Engineer: The target is putative nucleosome assembly protein C36B7.08c from Schizosaccharomyces: MEAAQAFENLANLEQEFGKAEIEILKKQNELFQPLFEQRRDILKTINNFWVVVLEAAGDEISQYITPEDSVLLEKLENIYVERFNEKEPRDVRISLTFQPNEYLQDDNLTLVKEVRIKEEKAKDDEGLEKKITKYTSQPVDIHWKPGKSLFRKNKKLPPNFFDYFQWTGEEEDDDFDGATLTIFLAEDLFPNAVKYFTEAMTEEASDEDESVDLEEDEEEEDEEDEEGDEEKQEPPSKKSKKSN

The starting nanobody, numbered sequentially along the chain, is: QVQLVESGGGSVQAGGSLRLSCAASGYISSIFTMGWFRQAPGKEREGVAALRISSGSTYYADSVKGRFTVSLDNAKNTVYLQMNSLKPEDTALYYCAANTRFSRHYLKPKRYNYWGQGTQVTVSA

Folding the sequences together gives this model.
């Protein structure tokens, strides 16, 4: 009937919207890559930039961070997200680089999590074949110092931030939502890092009426936070951020 | 949930010393930071000292650096504030606080979600 044909036509059109979205992402990755490389160089001059960003990200990150995780995360020097696959622009490589610390061996201060799109065929409740898209990865071989592993000791414990590096997306009883974390890091945190940092600095300034030093020196840090540049251009096509 | 109990307040003359204690109980494995805060009459609550539980790192307000020392006894789940060379300006109600969220703002009261009842410190000229 006429209605049945219209819904078939809408389904076909949805496929074409999907193809268009992929082409848009390919162009975005091409244009943004050199800009993110320049940003990386600038951000190296800002002490503690990425740990401030992680703190400002709120529950999307803090739900995973334990008190002990936070000790290692304070040594975080850089987060970088690379879109490395021209044919599948949703594939990402997320790199975390740390200063020398008490947890990681010196030959393993950069942790690299590569996450790839995998399409699988499944059947719906009516037995019809459909494609399911999921994010998959491989376990990262982390060289922990003796007795310093932050991986949870068994699967009965809740996952913590560093368990992300063991997540694969291919286990049916996996209690770690690595796909959601990957998307947040790659599509929100990384592109909007300056916004998160600026919001944290604004919140700190509103507390200046206290009579004590607001930015206390750490034993290992002898630095003043500089205010970063305001209002770096956000990537086009991103959803609006409401981190206030 | 975390419970905090302070003790050790009192009156001393300028130049004297006091040691405050804060015993923590409950879900203490969730604590990122323990802090000491103070509030003098008519003033806002201000951060004095803080200690990160997992690393042992310590932080101090400029007004107390070199005079106050914060320390932890893990076996007793107790944080101490050793206050030396006390001045009349140190007179205040002192609070112990705990933060169970990831935060790098160690001396800001609004970042702490558990508080003790407070213990009075009075320093005479």
């Amino acid at each position: 009937m006429e209605a049945a044909q219209a819904f078939e036509n809408l389904a076909n059109l949805e496929q074409e919207f999907g193809k268009a979205e992929i082409e848009i992402l390919k162009k975005q990755n091409e244009l943004f890559q050199p800009l993110f490389e320049q940003r990386r160089d600038i951000l190296k001059t800002i002490n503690n930039f990425w740990v401030v960003v992680l703190e400002a990200a709120g529950d999307e990150i803090s739900q995973y961070i334990t008190p002990e995780d936070s000790v290692l995360l304070e040594k975080l020097e850089n987060i970088y997200v690379e879109r490395f696959n021209e044919k599948e622009p949703r594939d990402v490589r997320i790199s975390l680089t740390f200063q020398p610390n008490e947890y990681l061996q010196d030959d393993n201060l950069t942790l690299v999590k590569e996450v790839r799109i995998k399409e699988e065929k499944a059947k719906d409740d009516e037995g019809l074949e459909k494609k399911i898209t999921k994010y998959t990865s491989q376990p990262v071989d982390i060289h922990w110092k003796p007795g310093k592993s932050l991986f949870r000791k068994n699967k009965k414990l809740p996952p913590n931030f560093f368990d992300y590096f063991q997540w694969t997306g291919e286990e049916e009883d996996d209690d770690f939502d690595g796909a959601t974390l990957t998307i947040f890091l790659a599509e929100d945190l990384f592109p909007n890092a300056v916004k998160y940092f600026t919001e944290a600095m604004t919140e700190e300034a509103s507390d200046e009426d206290e009579s004590v030093d607001l930015e206390e020196d750490e034993e290992e840090e002898d630095e003043e936070d500089e205010e970063g540049d305001e209002e770096k251009q956000e990537p086009p096509s991103k959803k609006s951020k409401k981190s206030n | 949930q975390v419970q905090l109990v302070e003790s050790g307040g009192g009156s001393v003359q300028a130049g004297g010393s006091l040691r405050l204690s804060c015993a923590a109980s409950g879900y203490i494995s969730s604590i990122f930071t323990m802090g000491w805060f103070r509030q003098a009459p008519g003033k806002e609550r201000e951060g004095v000292a803080a200690l990160r539980i997992s690393s042992g790192s310590t932080y101090y307000a400029d007004s107390v650096k070199g005079r106050f020392t914060v320390s932890l006894d893990n076996a007793k789940n107790t944080v101490y504030l050793q206050m030396n060379s006390l001045k009349p300006e140190d007179t205040a109600l002192y609070y112990c606080a705990a933060n169970t969220r990831f935060s790098r703002h160690y001396l800001k009261p609004k970042r702490y979600n558990y508080w003790g009842q407070g213990t009075q410190v009075t320093v005479s000229a």

Analyst: All structures and binding effects here are computed and would need experiments to confirm.

Engineer: The first mutant changes the binder's serine 54 to alanine and serine 103 to asparagine. Ser54, in CDR2, grazes the target's Pro67, Glu68 and Val71, while Ser103, in CDR3, hydrogen-bonds to Glu55. Is the binder predicted to get stickier?

Analyst: Yes, stickier, so this becomes the baseline. The pose shifts, Ala54 packs against Pro67 and Glu68, and Asn103 rests on Glu55. A methyl group may suit the proline ring, but neither mutation can be credited alone.

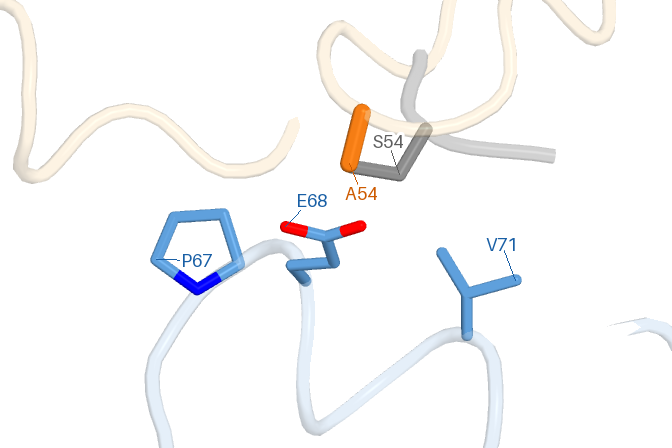
Serine 54 to alanine, with the old side chain gray, the new one orange and target Pro67, Glu68 and Val71 blue. The close-ups each come from a single predicted structure, whose polar contacts are dashed; the text counts only contacts that most of the models share.

Engineer: Next are isoleucine 31 to tryptophan and alanine 54 to tyrosine. Ile31, in CDR1, brushes target Pro67, and Ala54 sits against Pro67 and Glu68. Does predicted binding improve or worsen?

Analyst: It worsens greatly. Trp31 remains peripheral, while Tyr54 adds target Val71 and a hydrogen bond to Glu68. But the binder moves, losing Ser55's packing on Val71 and the bonds from Arg52 and Tyr106 to target Glu74. The added bulk may be responsible.

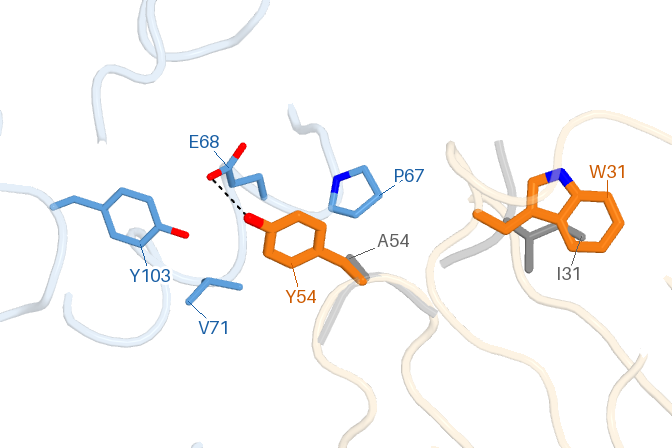
Alanine 54 to tyrosine and isoleucine 31 to tryptophan, with target Pro67, Glu68, Val71 and Tyr103.

Engineer: The binder's Arg111, in CDR3, only skims target Glu221. True or false: arginine 111 to lysine would boost predicted affinity.

Analyst: False; it stays level. Lys111 forms a salt bridge with target Asp207, perhaps too exposed to water to add much. We keep arginine.

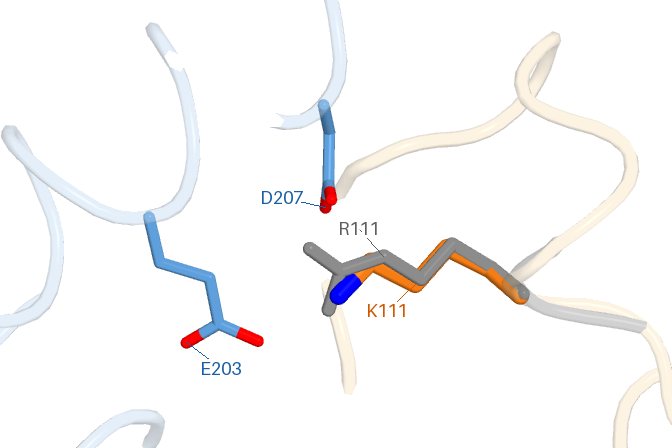
Arginine 111 to lysine, with target Glu203 and Asp207.

Engineer: The binder's Phe32, in CDR1, lies against target Ile65, Thr66, Pro67 and Ser70. Would phenylalanine 32 to tryptophan be expected to bind less well than the baseline?

Analyst: Yes, far less well, and no reliable pose emerges. This patch probably fits a single ring too closely to accept the larger indole.

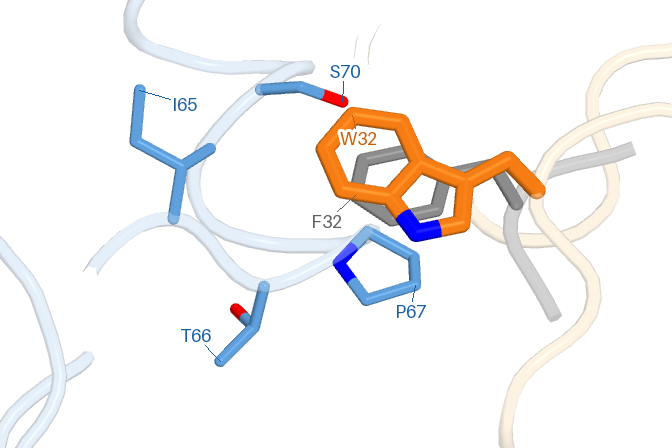
Phenylalanine 32 to tryptophan, with target Ile65, Thr66, Pro67 and Ser70.

Engineer: Take isoleucine 31 to leucine, where the binder just brushes target Pro67. Is modelled binding worse?

Analyst: No, it's comparable. Leu31 is equally marginal, which probably explains the tolerance, although the binder's Tyr106 loses its hydrogen bond to target Glu74. Isoleucine stays.

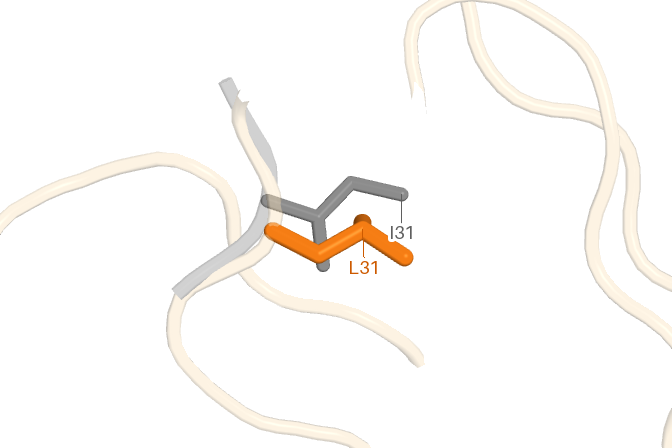
Isoleucine 31 to leucine, with no target residue near enough to draw.

Engineer: Does arginine 111 to tyrosine, replacing that faint contact with target Glu221, make the binder stickier in the prediction?

Analyst: No, about equally sticky, so the baseline stands. Tyr111 hydrogen-bonds to target Asp207, and the binder's Arg104 gains a salt bridge with Glu55. Position 111 apparently doesn't need a positive charge.

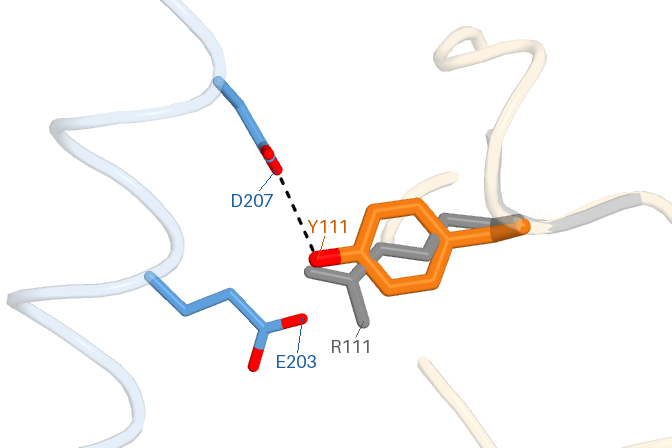
Arginine 111 to tyrosine, with target Glu203 and Asp207.

Engineer: Now come serine 29 to lysine, arginine 52 to leucine, serine 55 to glutamine and lysine 108 to serine. Ser29 grazes target Pro67, Arg52 in CDR2 bonds to Ser70 and Glu74, Ser55 packs on Val71, and Lys108 pairs with Glu208. Is computed binding better or worse?

Analyst: Worse. Lys29 and Gln55 keep similar contacts, but Leu52 has no steady partner and Ser108 merely grazes target Asp207. The binder's Ala54 and Tyr106 also lose their contacts. Removing two salt bridges without replacement plausibly hurts, though the mutations can't be separated.

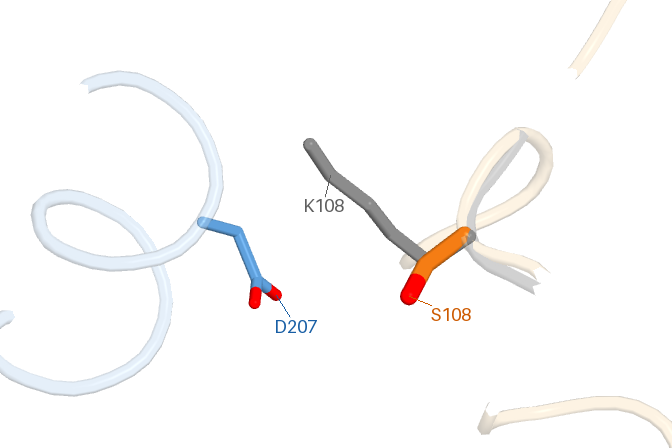
Lysine 108 to serine, with target Asp207.

Engineer: The binder's Phe102, in CDR3, covers target Leu54, Glu55, Ile65 and Ser70, while Arg111 skims Glu221. True or false: phenylalanine 102 to isoleucine with arginine 111 to aspartate would raise predicted affinity.

Analyst: False; it falls sharply. Ile102 retains only Ile65 and Ser70, and Asp111 lands near the like-charged target Glu55. The binder's Arg104 gains a salt bridge there, but reduced packing and repulsion probably outweigh it.

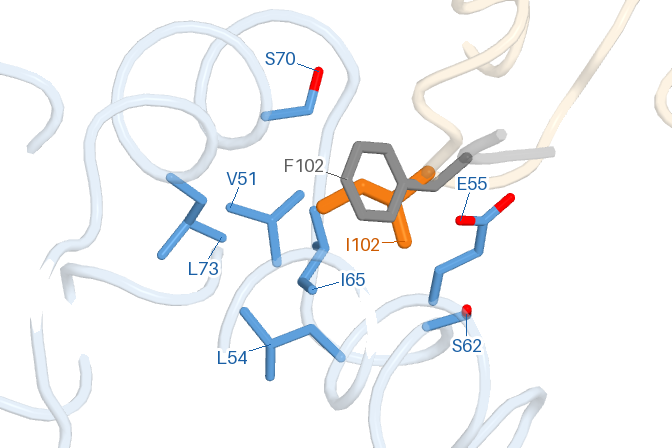
Phenylalanine 102 to isoleucine, with target Val51, Leu54, Glu55, Ser62, Ile65, Ser70 and Leu73.

Engineer: The binder's Arg52 hydrogen-bonds to target Ser70 and forms a salt bridge with Glu74. Would arginine 52 to lysine be predicted to bind less well?

Analyst: No, about as well. Lys52 preserves both interactions and packs against target Val71 and Glu74, so another long, positive side chain seems to do the same job. The baseline keeps arginine.

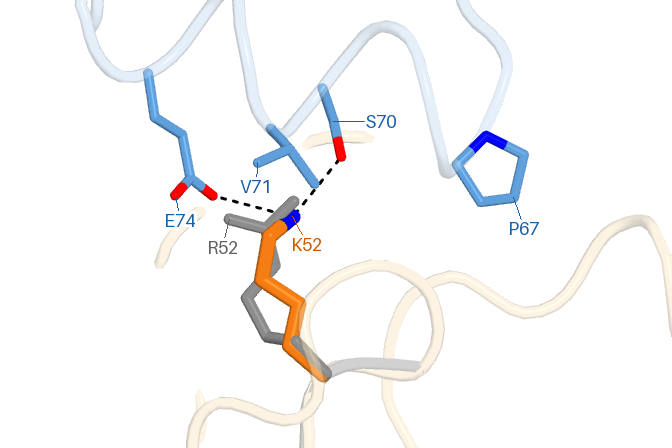
Arginine 52 to lysine, with target Pro67, Ser70, Val71 and Glu74.

Engineer: Consider serine 30 to aspartate with phenylalanine 32 to tryptophan. Ser30 skims target Pro67, and Phe32 covers Ile65 through Pro67 plus Ser70. Is expected binding worse?

Analyst: Yes, much worse, with no dependable pose. Trp32 does that alone, so we learn little about Asp30 except that it offers no rescue.

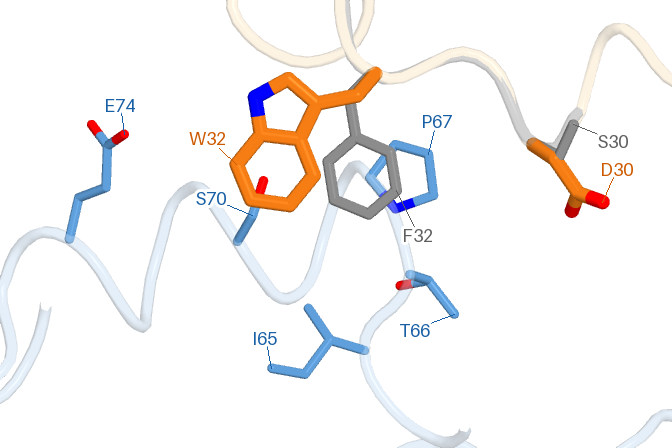
Phenylalanine 32 to tryptophan and serine 30 to aspartate, with target Ile65, Thr66, Pro67, Ser70 and Glu74.

Engineer: This mutant combines alanine 54 to glycine, phenylalanine 102 to tryptophan, asparagine 103 to serine and lysine 110 to glutamate. Ala54 touches target Pro67 and Glu68, Phe102 the patch around Leu54 and Ile65, and Asn103 Glu55. Lys110 pairs with Asp207 and contacts Glu219 and Glu220. Is it predicted to be stickier?

Analyst: No, less sticky. Trp102 makes wider contact and Ser103 hydrogen-bonds to target Glu55, but Gly54 only grazes Val71 and Glu110 sits near Asp207. Lost packing and that charge repulsion may mask any gains.

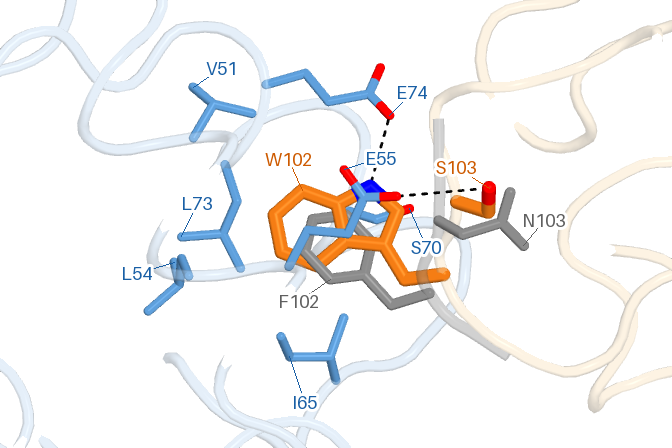
Phenylalanine 102 to tryptophan and asparagine 103 to serine, with target Val51, Leu54, Glu55, Ile65, Ser70, Leu73 and Glu74.

Engineer: Within CDR3 we have arginine 101 to glycine, phenylalanine 102 to arginine, histidine 105 to arginine and lysine 108 to valine. Arg101 pairs with target Asp59, Phe102 covers the Leu54 patch, His105 hydrogen-bonds to Glu204, and Lys108 pairs with Glu208. Does modelled binding improve or worsen?

Analyst: It worsens severely, and the binder finds no convincing placement. Removing two salt-bridging residues and putting a charge on a largely hydrophobic patch could both contribute.

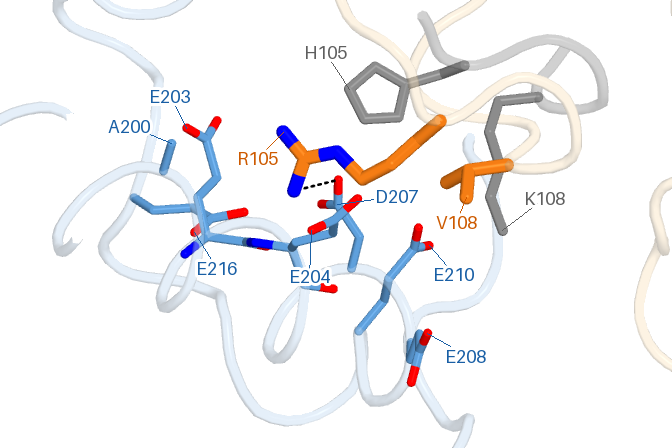
Histidine 105 to arginine and lysine 108 to valine, with target Ala200, Glu203, Glu204, Asp207, Glu208, Glu210 and Glu216.

Engineer: Phe102 again starts against target Leu54, Glu55, Ile65 and Ser70. True or false: phenylalanine 102 to tryptophan alone would boost computed affinity.

Analyst: True, it goes up, and this is the new baseline. Trp102 keeps those contacts, adds target Val51, Leu73 and Glu74, and hydrogen-bonds to Glu74. The indole likely fills the space between these helices better while offering a donor that phenylalanine lacks. The earlier mutant containing it presumably suffered from its other mutations.

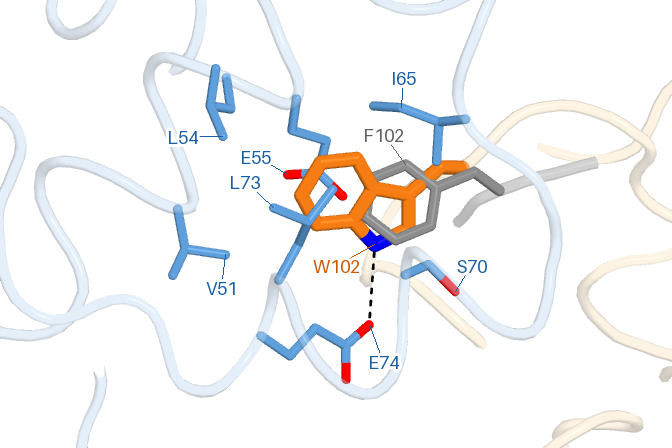
Phenylalanine 102 to tryptophan, with target Val51, Leu54, Glu55, Ile65, Ser70, Leu73 and Glu74.

Engineer: Ile31 still brushes target Pro67, and Trp102 spans that patch. Would isoleucine 31 to lysine with tryptophan 102 to aspartate be expected to bind less well?

Analyst: Yes, far less well, without a credible pose. Asp102 is the likelier cause, putting a small acid where a large ring met hydrophobic residues and two target glutamates, though Lys31 isn't tested separately.

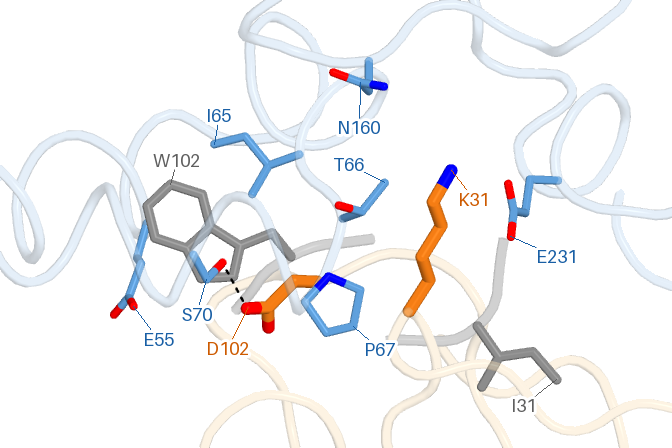
Tryptophan 102 to aspartate and isoleucine 31 to lysine, with target Glu55, Ile65, Thr66, Pro67, Ser70, Asn160 and Glu231.

Engineer: What about arginine 52 to tyrosine, where the binder bonds to target Ser70 and Glu74? Is predicted binding worse?

Analyst: Yes, much worse. Tyr52 keeps the Ser70 hydrogen bond but not the salt bridge, and the binder's Trp102 loses its hold on Glu74. Arg104 pairs with Glu74 instead, so missing charge may not be the whole story; the rigid ring may disturb the fit.

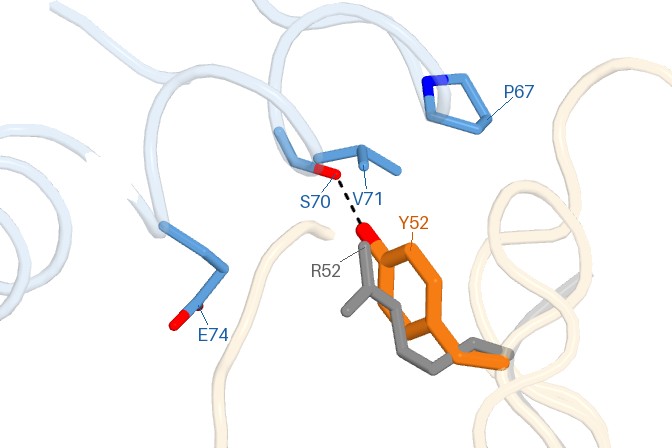
Arginine 52 to tyrosine, with target Pro67, Ser70, Val71 and Glu74.

Engineer: Here are arginine 52 to serine, serine 57 to aspartate, asparagine 103 to aspartate and tyrosine 106 to arginine. Arg52 holds target Ser70 and Glu74, Ser57 has no steady contact, Asn103 rests on Glu55, and Tyr106 hydrogen-bonds to Glu74. Is the binder stickier in the prediction?

Analyst: Yes, stickier, and all four carry forward. Ser52 and Asp57 have no lasting contacts and Asp103 only grazes target Glu55, but Arg106 forms a salt bridge with Glu74 and Arg104 gains one with Glu55. Arg106 may take over Arg52's role while the small serine avoids crowding, though no mutation is isolated.

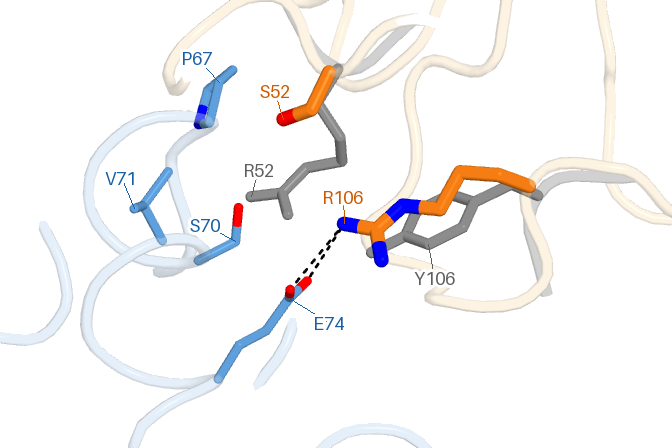
Arginine 52 to serine and tyrosine 106 to arginine, with target Pro67, Ser70, Val71 and Glu74.

Engineer: Which design is best overall?

Analyst: That last mutant, predicted to bind far better than the start, with a confidently modelled interface: QVQLVESGGGSVQAGGSLRLSCAASGYISSIFTMGWFRQAPGKEREGVAALSIASGDTYYADSVKGRFTVSLDNAKNTVYLQMNSLKPEDTALYYCAANTRWDRHRLKPKRYNYWGQGTQVTVSA

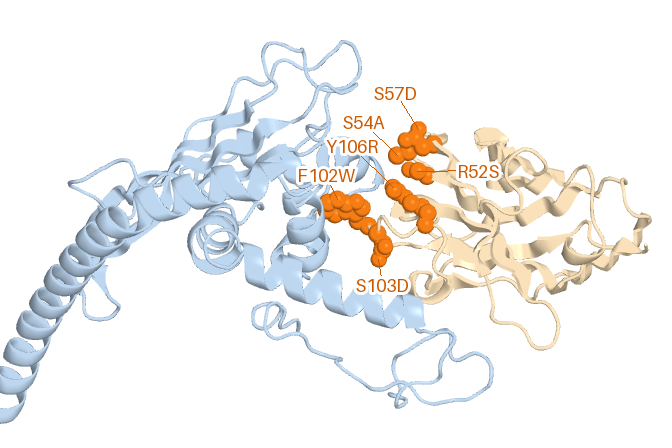
The final complex, with the target pale blue, the binder pale orange and side chains differing from the start as orange spheres.

Engineer: What does this target want from a binder?

Analyst: The predictions favor two aromatic anchors: Phe32 against target Ile65 through Pro67, and Trp102 on the patch around Val51, Leu54 and Leu73. Beside them, the binder's small Ala54 and Ser55 meet target Pro67, Glu68 and Val71.

The acidic surroundings favor positive or hydrogen-bonding side chains. Target Glu74 pairs with arginine or lysine at binder position 52, or with Arg106 when 52 is serine. The binder's Arg104 meets Glu55, His105 meets Glu204, and Lys110 meets Glu210. Positions 31 and 111 tolerate some substitutions without predicted gain.

The predictions argue against tryptophan at 32 and tyrosine at 52. On the less certain evidence of combined mutations, they also disfavor bulk at 54, smaller or charged residues at 102, and acids at 110 or 111.